User: What is the target, and where does the binder sit on it?

Expert: It is 2-amino-4-hydroxy-6-hydroxymethyldihydropteridine diphosphokinase, a folate biosynthesis enzyme, here from Gammaproteobacteria. The modelled site spans loops, strands and helices, and mixes aromatic side chains with charged ones. All structures and effects here are computed, and none is confirmed by experiment.

User: The target sequence is: MAIIFISIGSNQDAARQIRYGVQRLDEMFSHLKLSKVYESEAVGFEGDNFLNLVARAETQMTIAQVEQIFKSIEKEAGRRRDVPKFSDRALDIDLLLYDDVICEQPIHLPRGEILHHAFVLQPLAEIEPQGKHPVVKKTYQELWQAFDKKEQQKLWAIEFDWQR

The starting minibinder, 84 residues long, is: SRPDLSTYHVEQLEAYLRQLARELYAKSAGGPNTGPARAIRAEIRVELDKVEARAEVLEREGVYGDRIMRRLFRAIASMRRHVQ

A model of the two together, with the target as the first chain:
């Protein structure tokens, strides 16, 4: 049984996509625990705001099997759309951590965004404040307290209605 | 005065893109067809090539997830449209 952390995000019909992604994850993984949902501004000149959260779950699946499930759910969410490669992924689900595993195959773990992006670190620190990053050996609470918040991207928690 | 991007992470590249946007706005205050406006657009096009090259290295390394990388490449493409 492994403990995993999952980044979930969307910037297109985001509330509906987030509900769908979380529903599917709850069906496929055990003991799903969710952070608050956070909103952040788009990067660059254009784009919708992003909704993001982090989930904690338990699984007996391997990293490769978990990745396959995430890709399947992402495809389900985008299935009825003809869209350019970079503009229209309806739902993103990324594996952040798999226990304390450090690896480059089948994917790179731990993910770099844990240390460099508030929209991952803040919700991760919310749900697992005493967990330690496998490389830097600090708790996520400590990492968040030390995070350089001079960065210009604004991020705020929202009230989120998990019922449709 | 332009930085060496070879050690930048995704968030630093995003911040650099925002800096370039601020420079574009400032130098284009007199209009889009002035000497300063044309000069800064040409300079930003060179910088975008460097940003994109570094982003491609980060993508190959796989340190960041697909959503992070898509956001970055989308921001690069958006800036290119503004400086054409």
């Amino acid at each position: 049984m492994a403990i995993i952390f999952i980044s979930i995000g969307s910037n297109q019909d985001a509330a509906r996509q987030i509900r769908y992604g979380v529903q599917r994850l709850d069906e496929m993984f055990s003991h799903l625990k969710l952070s608050k949902v956070y909103e952040s501004e788009a990067v660059g000149f254009e784009g919708d705001n992003f909704l993001n959260l982090v989930a904690r779950a338990e699984t007996q699946m391997t990293i490769a099997q978990v990745e396959q499930i995430f890709k399947s759910i992402e495809k389900e969410a985008g299935r009825r759309r003809d869209v350019p490669k970079f503009s229209d992924r309806a739902l993103d689900i990324d594996l952040l951590l798999y226990d304390d595993v450090i690896c480059e195959q089948p994917i790179h773990l731990p993910r770099g965004e844990i240390l460099h992006h508030a929209f991952v670190l803040q919700p991760l620190a919310e749900i697992e404040p005493q967990g330690k990053h496998p490389v830097v050996k600090k708790t996520y609470q400590e990492l968040w307290q030390a995070f350089d918040k001079k960065e210009q991207q604004k991020l705020w928690a929202i009230e989120f209605d998990w019922q449709r | 005065s332009r930085p060496d991007l070879s050690t930048y992470h995704v968030e630093q590249l995003e911040a650099y893109l925002r800096q370039l946007a601020r420079e574009l706005y400032a130098k284009s205050a007199g209009g889009p067809n002035t000497g300063p406006a044309r000069a800064i657009r040409a300079e930003i096009r060179v910088e975008l090539d460097k940003v994109e090259a570094r982003a491609e290295v980060l993508e190959r390394e796989g340190v960041y997830g697909d959503r992070i990388m898509r956001r970055l490449f989308r921001a690069i493409a958006s800036m290119r449209r503004h400086v054409q």

Each variant is compared with the parent, the best design so far. What does R67→K do in the binder's third helix?

Expert: Its predicted effect is negative. R67 hydrogen-bonds to target S7 and N52 and rests against D92 and F119, whereas the lysine variant has no reliable placement. Lysine keeps the charge and much of the length, but probably cannot reproduce arginine's hydrogen bonds.

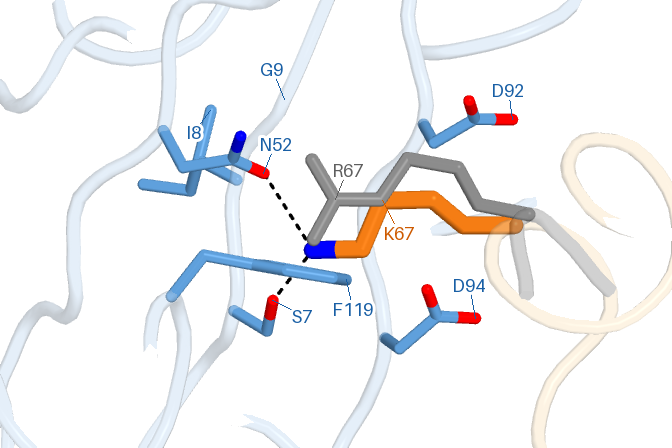
R67→K is shown near target S7, N52, D92 and F119, with the old side chain gray, the new one orange and target residues blue. The close-ups each come from a single predicted structure, whose polar contacts are dashed; only those that persist from model to model count as bonds in the text.

User: What about E14→K in the first helix, together with V63→R in the loop before the third?

Expert: The calculation disfavors the pair. In the parent, E14 touches target V43, while V63 lies against target H108 and shares a backbone hydrogen bond with G112. With the added positive charge the binding mode is uncertain, and neither swap can be blamed alone.

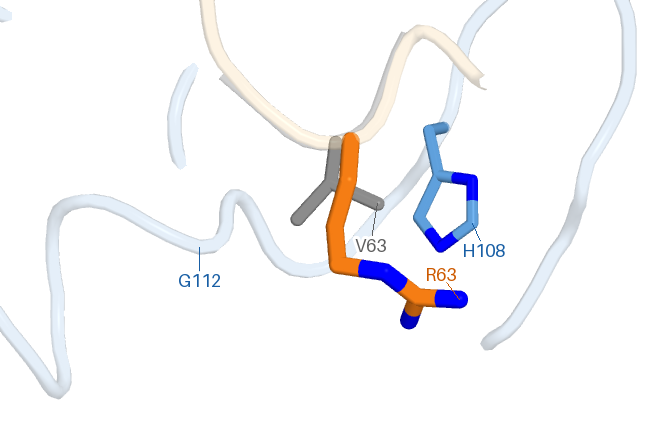
V63→R is shown with target H108 and G112.

User: And R81→K, near the end of the third helix?

Expert: The predicted effect is neutral, so the parent stays. R81 forms a salt bridge with target E46, while lysine finds no lasting partner. Binder R70 and F73 also lose contact with target R89 and F86, and binder S78 loses its hydrogen bond to E46. These interactions appear to matter little.

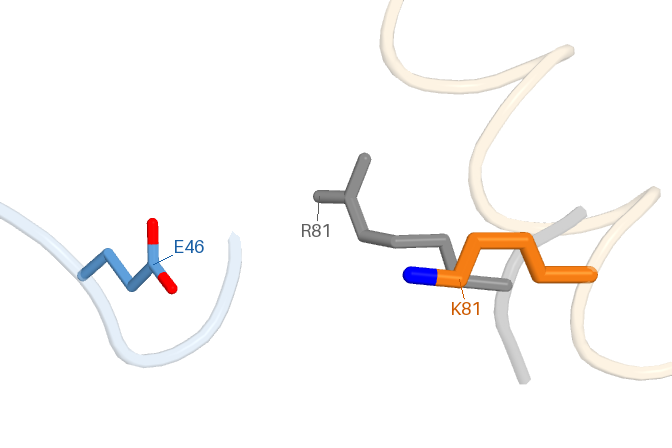
R81→K is shown beside target E46.

User: How does Y64→R in the loop fare alongside H82→Y in the third helix?

Expert: Together they have a negative predicted effect. Y64 nestles against target G112, E113, H116 and H117, with a backbone hydrogen bond to R111, and H82 meets target F45. The variant cannot be placed with confidence. Losing the ring at 64 is a plausible cause, but the two swaps are not separated.

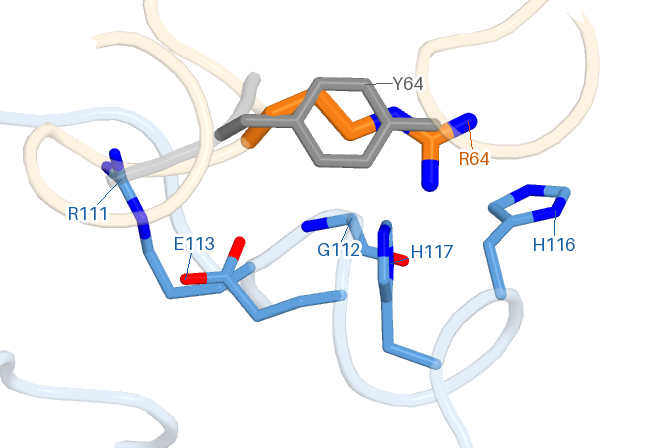
Y64→R is laid onto the parent's pose, among target R111, G112, E113, H116 and H117.

User: What happens with E14→D?

Expert: This swap is disfavored by the calculation. E14 reaches target V43, and with aspartate no dependable complex emerges. Since the charge is the same and the side chain is one carbon shorter, reach may matter here.

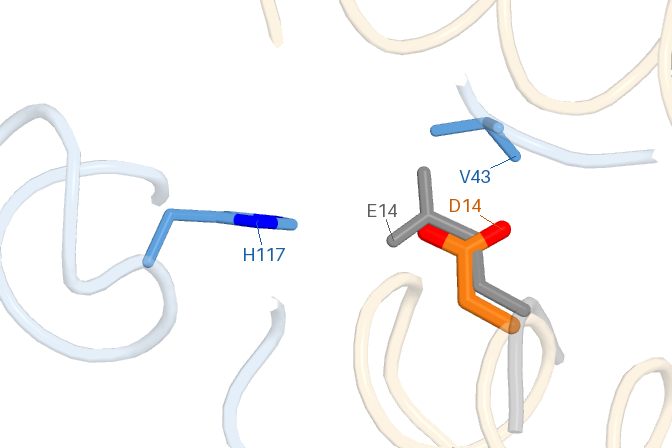
E14→D is shown near target V43 and H117.

User: And G62→E, in the loop?

Expert: The predicted effect is negative. G62 makes a backbone hydrogen bond to target R111, and the glutamate variant has no well-defined pose. Glycine allows backbone angles that other residues adopt poorly, so the loop may depend on that freedom.

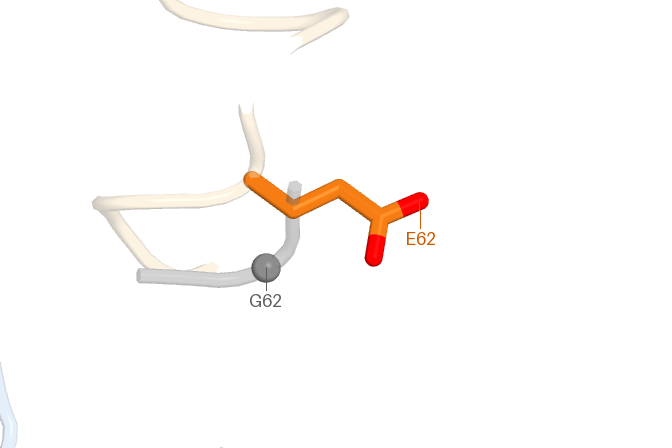
G62→E is shown with no target residue close enough to draw.

User: What do Y64→F and G65→S do together in that loop?

Expert: Their predicted effect is strongly positive, and this variant becomes the parent. F64 keeps the tyrosine's packing against target G112, E113, H116 and H117, though not the backbone hydrogen bond to R111. S65 retains glycine's backbone bond to target E113, adds a side-chain hydrogen bond to it, and touches D94 and R111. Elsewhere, binder F73 leaves target F86, and binder S78 loses its bond to target E46. The serine hydroxyl may anchor the loop, but the credit belongs to the pair.

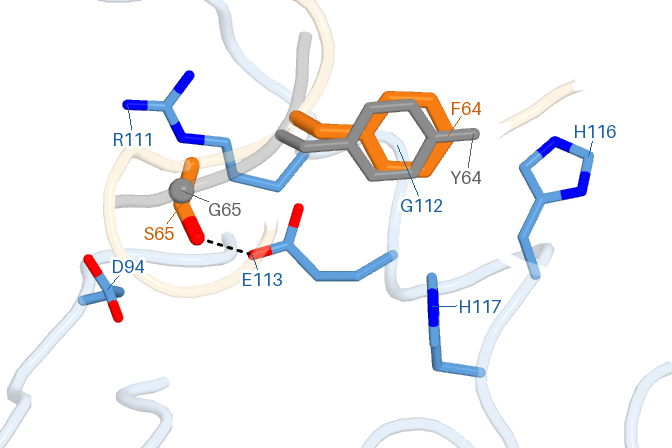
Y64→F and G65→S are shown with target D94, R111, G112, E113, H116 and H117.

User: How about F64→W?

Expert: Tryptophan is disfavored by the calculation. It covers the same target residues as phenylalanine and even restores the backbone hydrogen bond to target R111, but binder S65 stops packing against that arginine. The larger ring may nudge the loop out of its best fit.

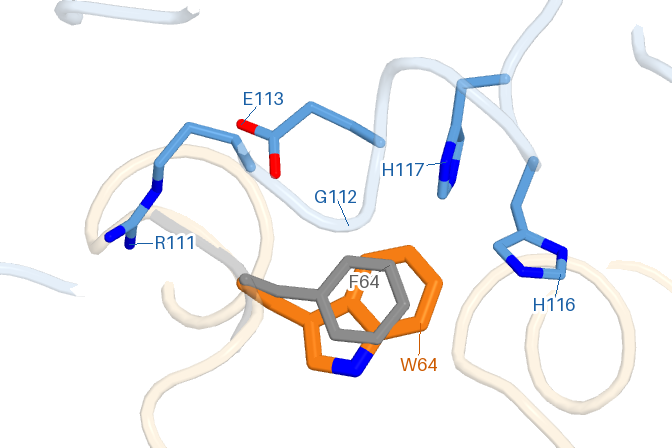
F64→W is shown among target R111, G112, E113, H116 and H117.

User: What does S65→N do?

Expert: It has a large negative predicted effect. Serine fits among target D94, R111 and E113, and with asparagine the binder has no trustworthy placement. An amide can also form hydrogen bonds, but it is probably too bulky for this space.

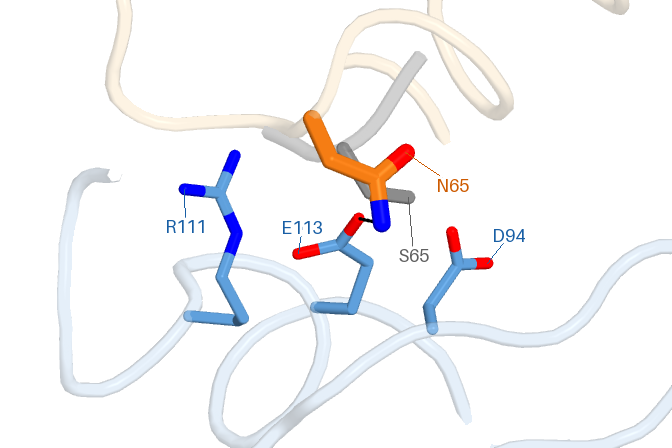
S65→N is shown with target D94, R111 and E113.

User: And S65→R?

Expert: The calculation strongly disfavors it. Arginine could in principle pair with serine's acidic neighbors, target D94 and E113, yet no convincing complex results. Glycine and serine both fit while asparagine and arginine fare badly, which suggests a size limit.

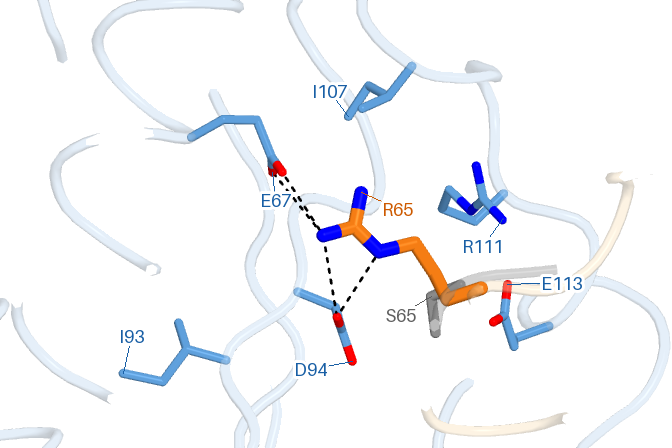
S65→R is shown near target E67, I93, D94, I107, R111 and E113.

User: What about E11→A in the first helix?

Expert: The predicted effect is positive, and the swap is carried forward. In the parent, E11 contacts target H117 and hydrogen-bonds to Q152. Alanine gives up that bond and sits against target H116. A small, helix-friendly side chain may suit this spot better than a carboxylate that must shed water.

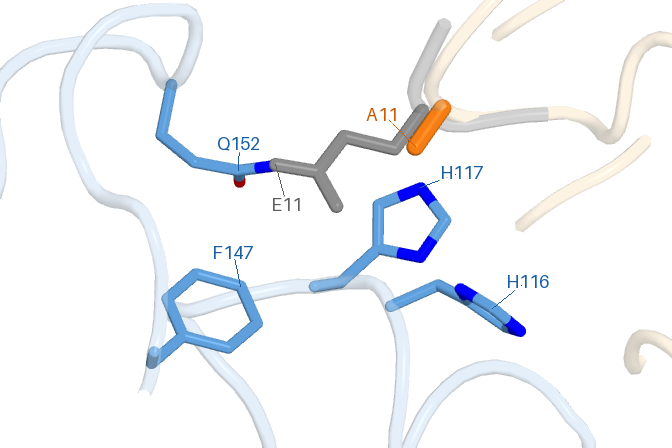
E11→A is shown with target H116, H117, F147 and Q152.

User: How does D66→Q fare, early in the third helix?

Expert: It is neither favored nor disfavored, so D66 stays. Aspartate forms a salt bridge with target K71, while glutamine only grazes target D94. The bridge seems to add little, perhaps because water competes for both charges.

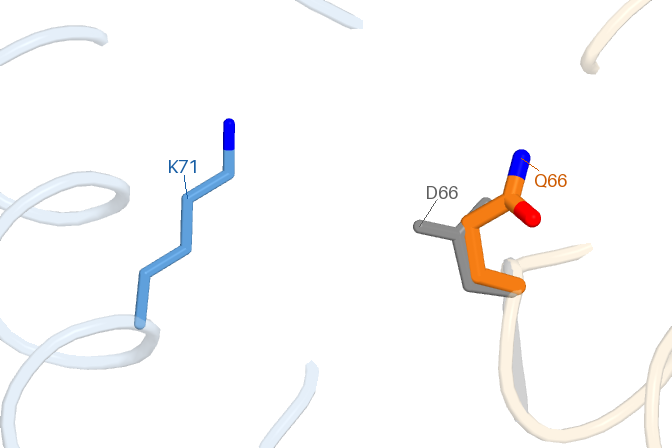
D66→Q is shown beside target K71.

User: And R67→S, next door?

Expert: This swap is favored by the calculation and joins the parent. Serine gives up arginine's hydrogen bonds to target S7 and N52 and its contact with F119, but stays against D92 and hydrogen-bonds to D94. Binder R18 gains contact with target Q152, while binder I68 leaves target H117 and binder R71 loses a hydrogen bond to target Q153. Given the lysine result, a well-placed hydrogen bond seems to count for more here than positive charge.

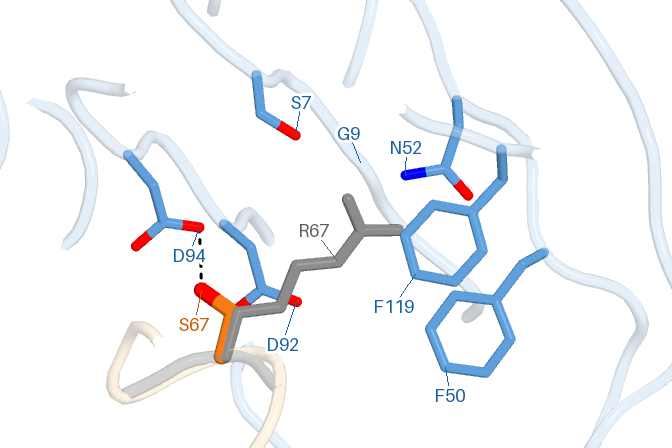
R67→S is shown with target S7, N52, D92, D94 and F119.

User: What does H82→E do?

Expert: The calculation shows essentially no change, and H82 is kept. Both side chains lie against target F45. Glutamate also brings its negative charge near target E46, with no evident net cost.

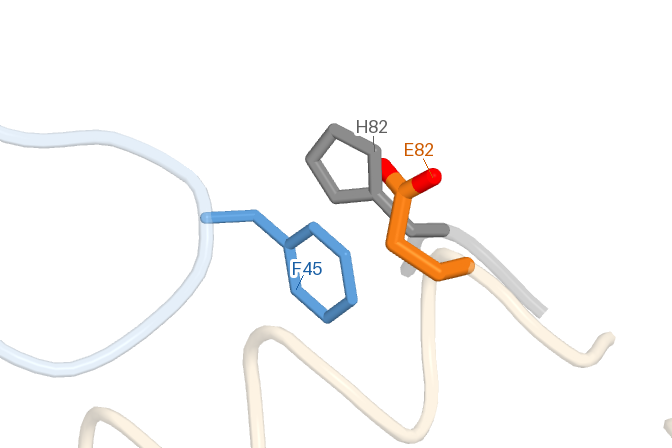
H82→E is shown against target F45.

User: What about D66→N?

Expert: Its predicted effect is neutral, leaving the parent as it is. In this parent D66 only brushes target D94, and asparagine holds no consistent contact. Binder R74 also stops packing against target D88. As with glutamine, the charge at 66 appears dispensable.

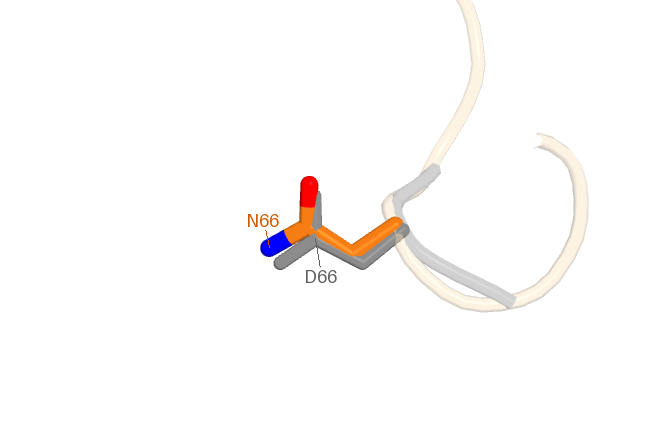
D66→N is shown with no target residue near enough to include.

User: And S78→N, farther along the third helix?

Expert: The calculation has no real preference, so S78 remains. Serine makes glancing contact with target F45 and E46, and asparagine with E46 alone. Binder R74 again loses its packing against target D88. Position 78 probably lies too near the rim to matter much.

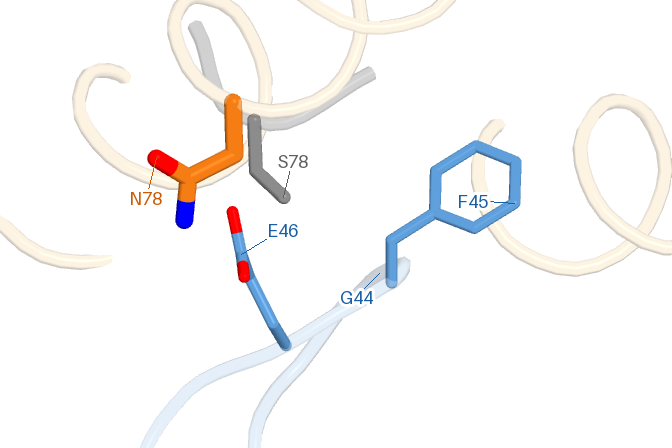
S78→N is shown near target G44, F45 and E46.

User: Which design ranks highest overall?

Expert: The one carrying E11→A, Y64→F, G65→S and R67→S. The calculation strongly favors it over the start, and its interface is predicted with confidence.

Its sequence is: SRPDLSTYHVAQLEAYLRQLARELYAKSAGGPNTGPARAIRAEIRVELDKVEARAEVLEREGVFSDSIMRRLFRAIASMRRHVQ

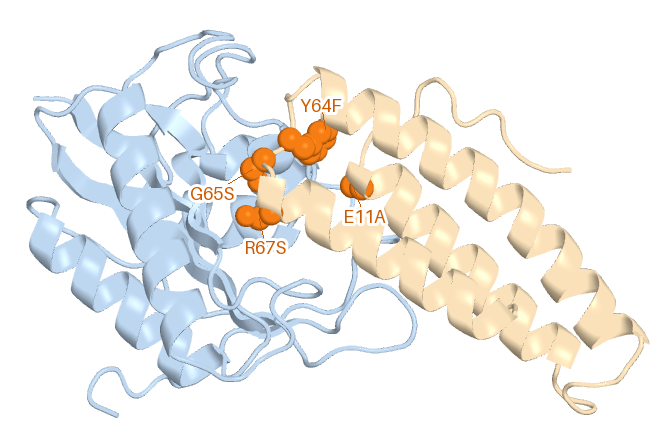
The whole final complex is shown with the target pale blue, the binder pale orange and the side chains that differ from the start as orange spheres.

User: What does this target want from a binder?

Expert: The predictions respond most to the binder loop at 62 to 65, which runs along target R111 to H117. They favor glycine over glutamate at 62, phenylalanine over tryptophan at 64, and a small residue at 65, where serine bonds to target E113. They also favor serine at 67, bonding to target D94, and, in the first helix, alanine at 11 beside target H116 and the full length of glutamate at 14.

In the final model, binder I68 and R71 meet target F119, and binder A21, L24 and M79 surround target F45, though no variant tests these positions. The single swaps at binder 66, 78, 81 and 82 make little difference, even when a salt bridge is lost. The predictions argue against lysine at 67, the paired swaps that put arginine at 63 or 64, and above all a larger side chain at 65.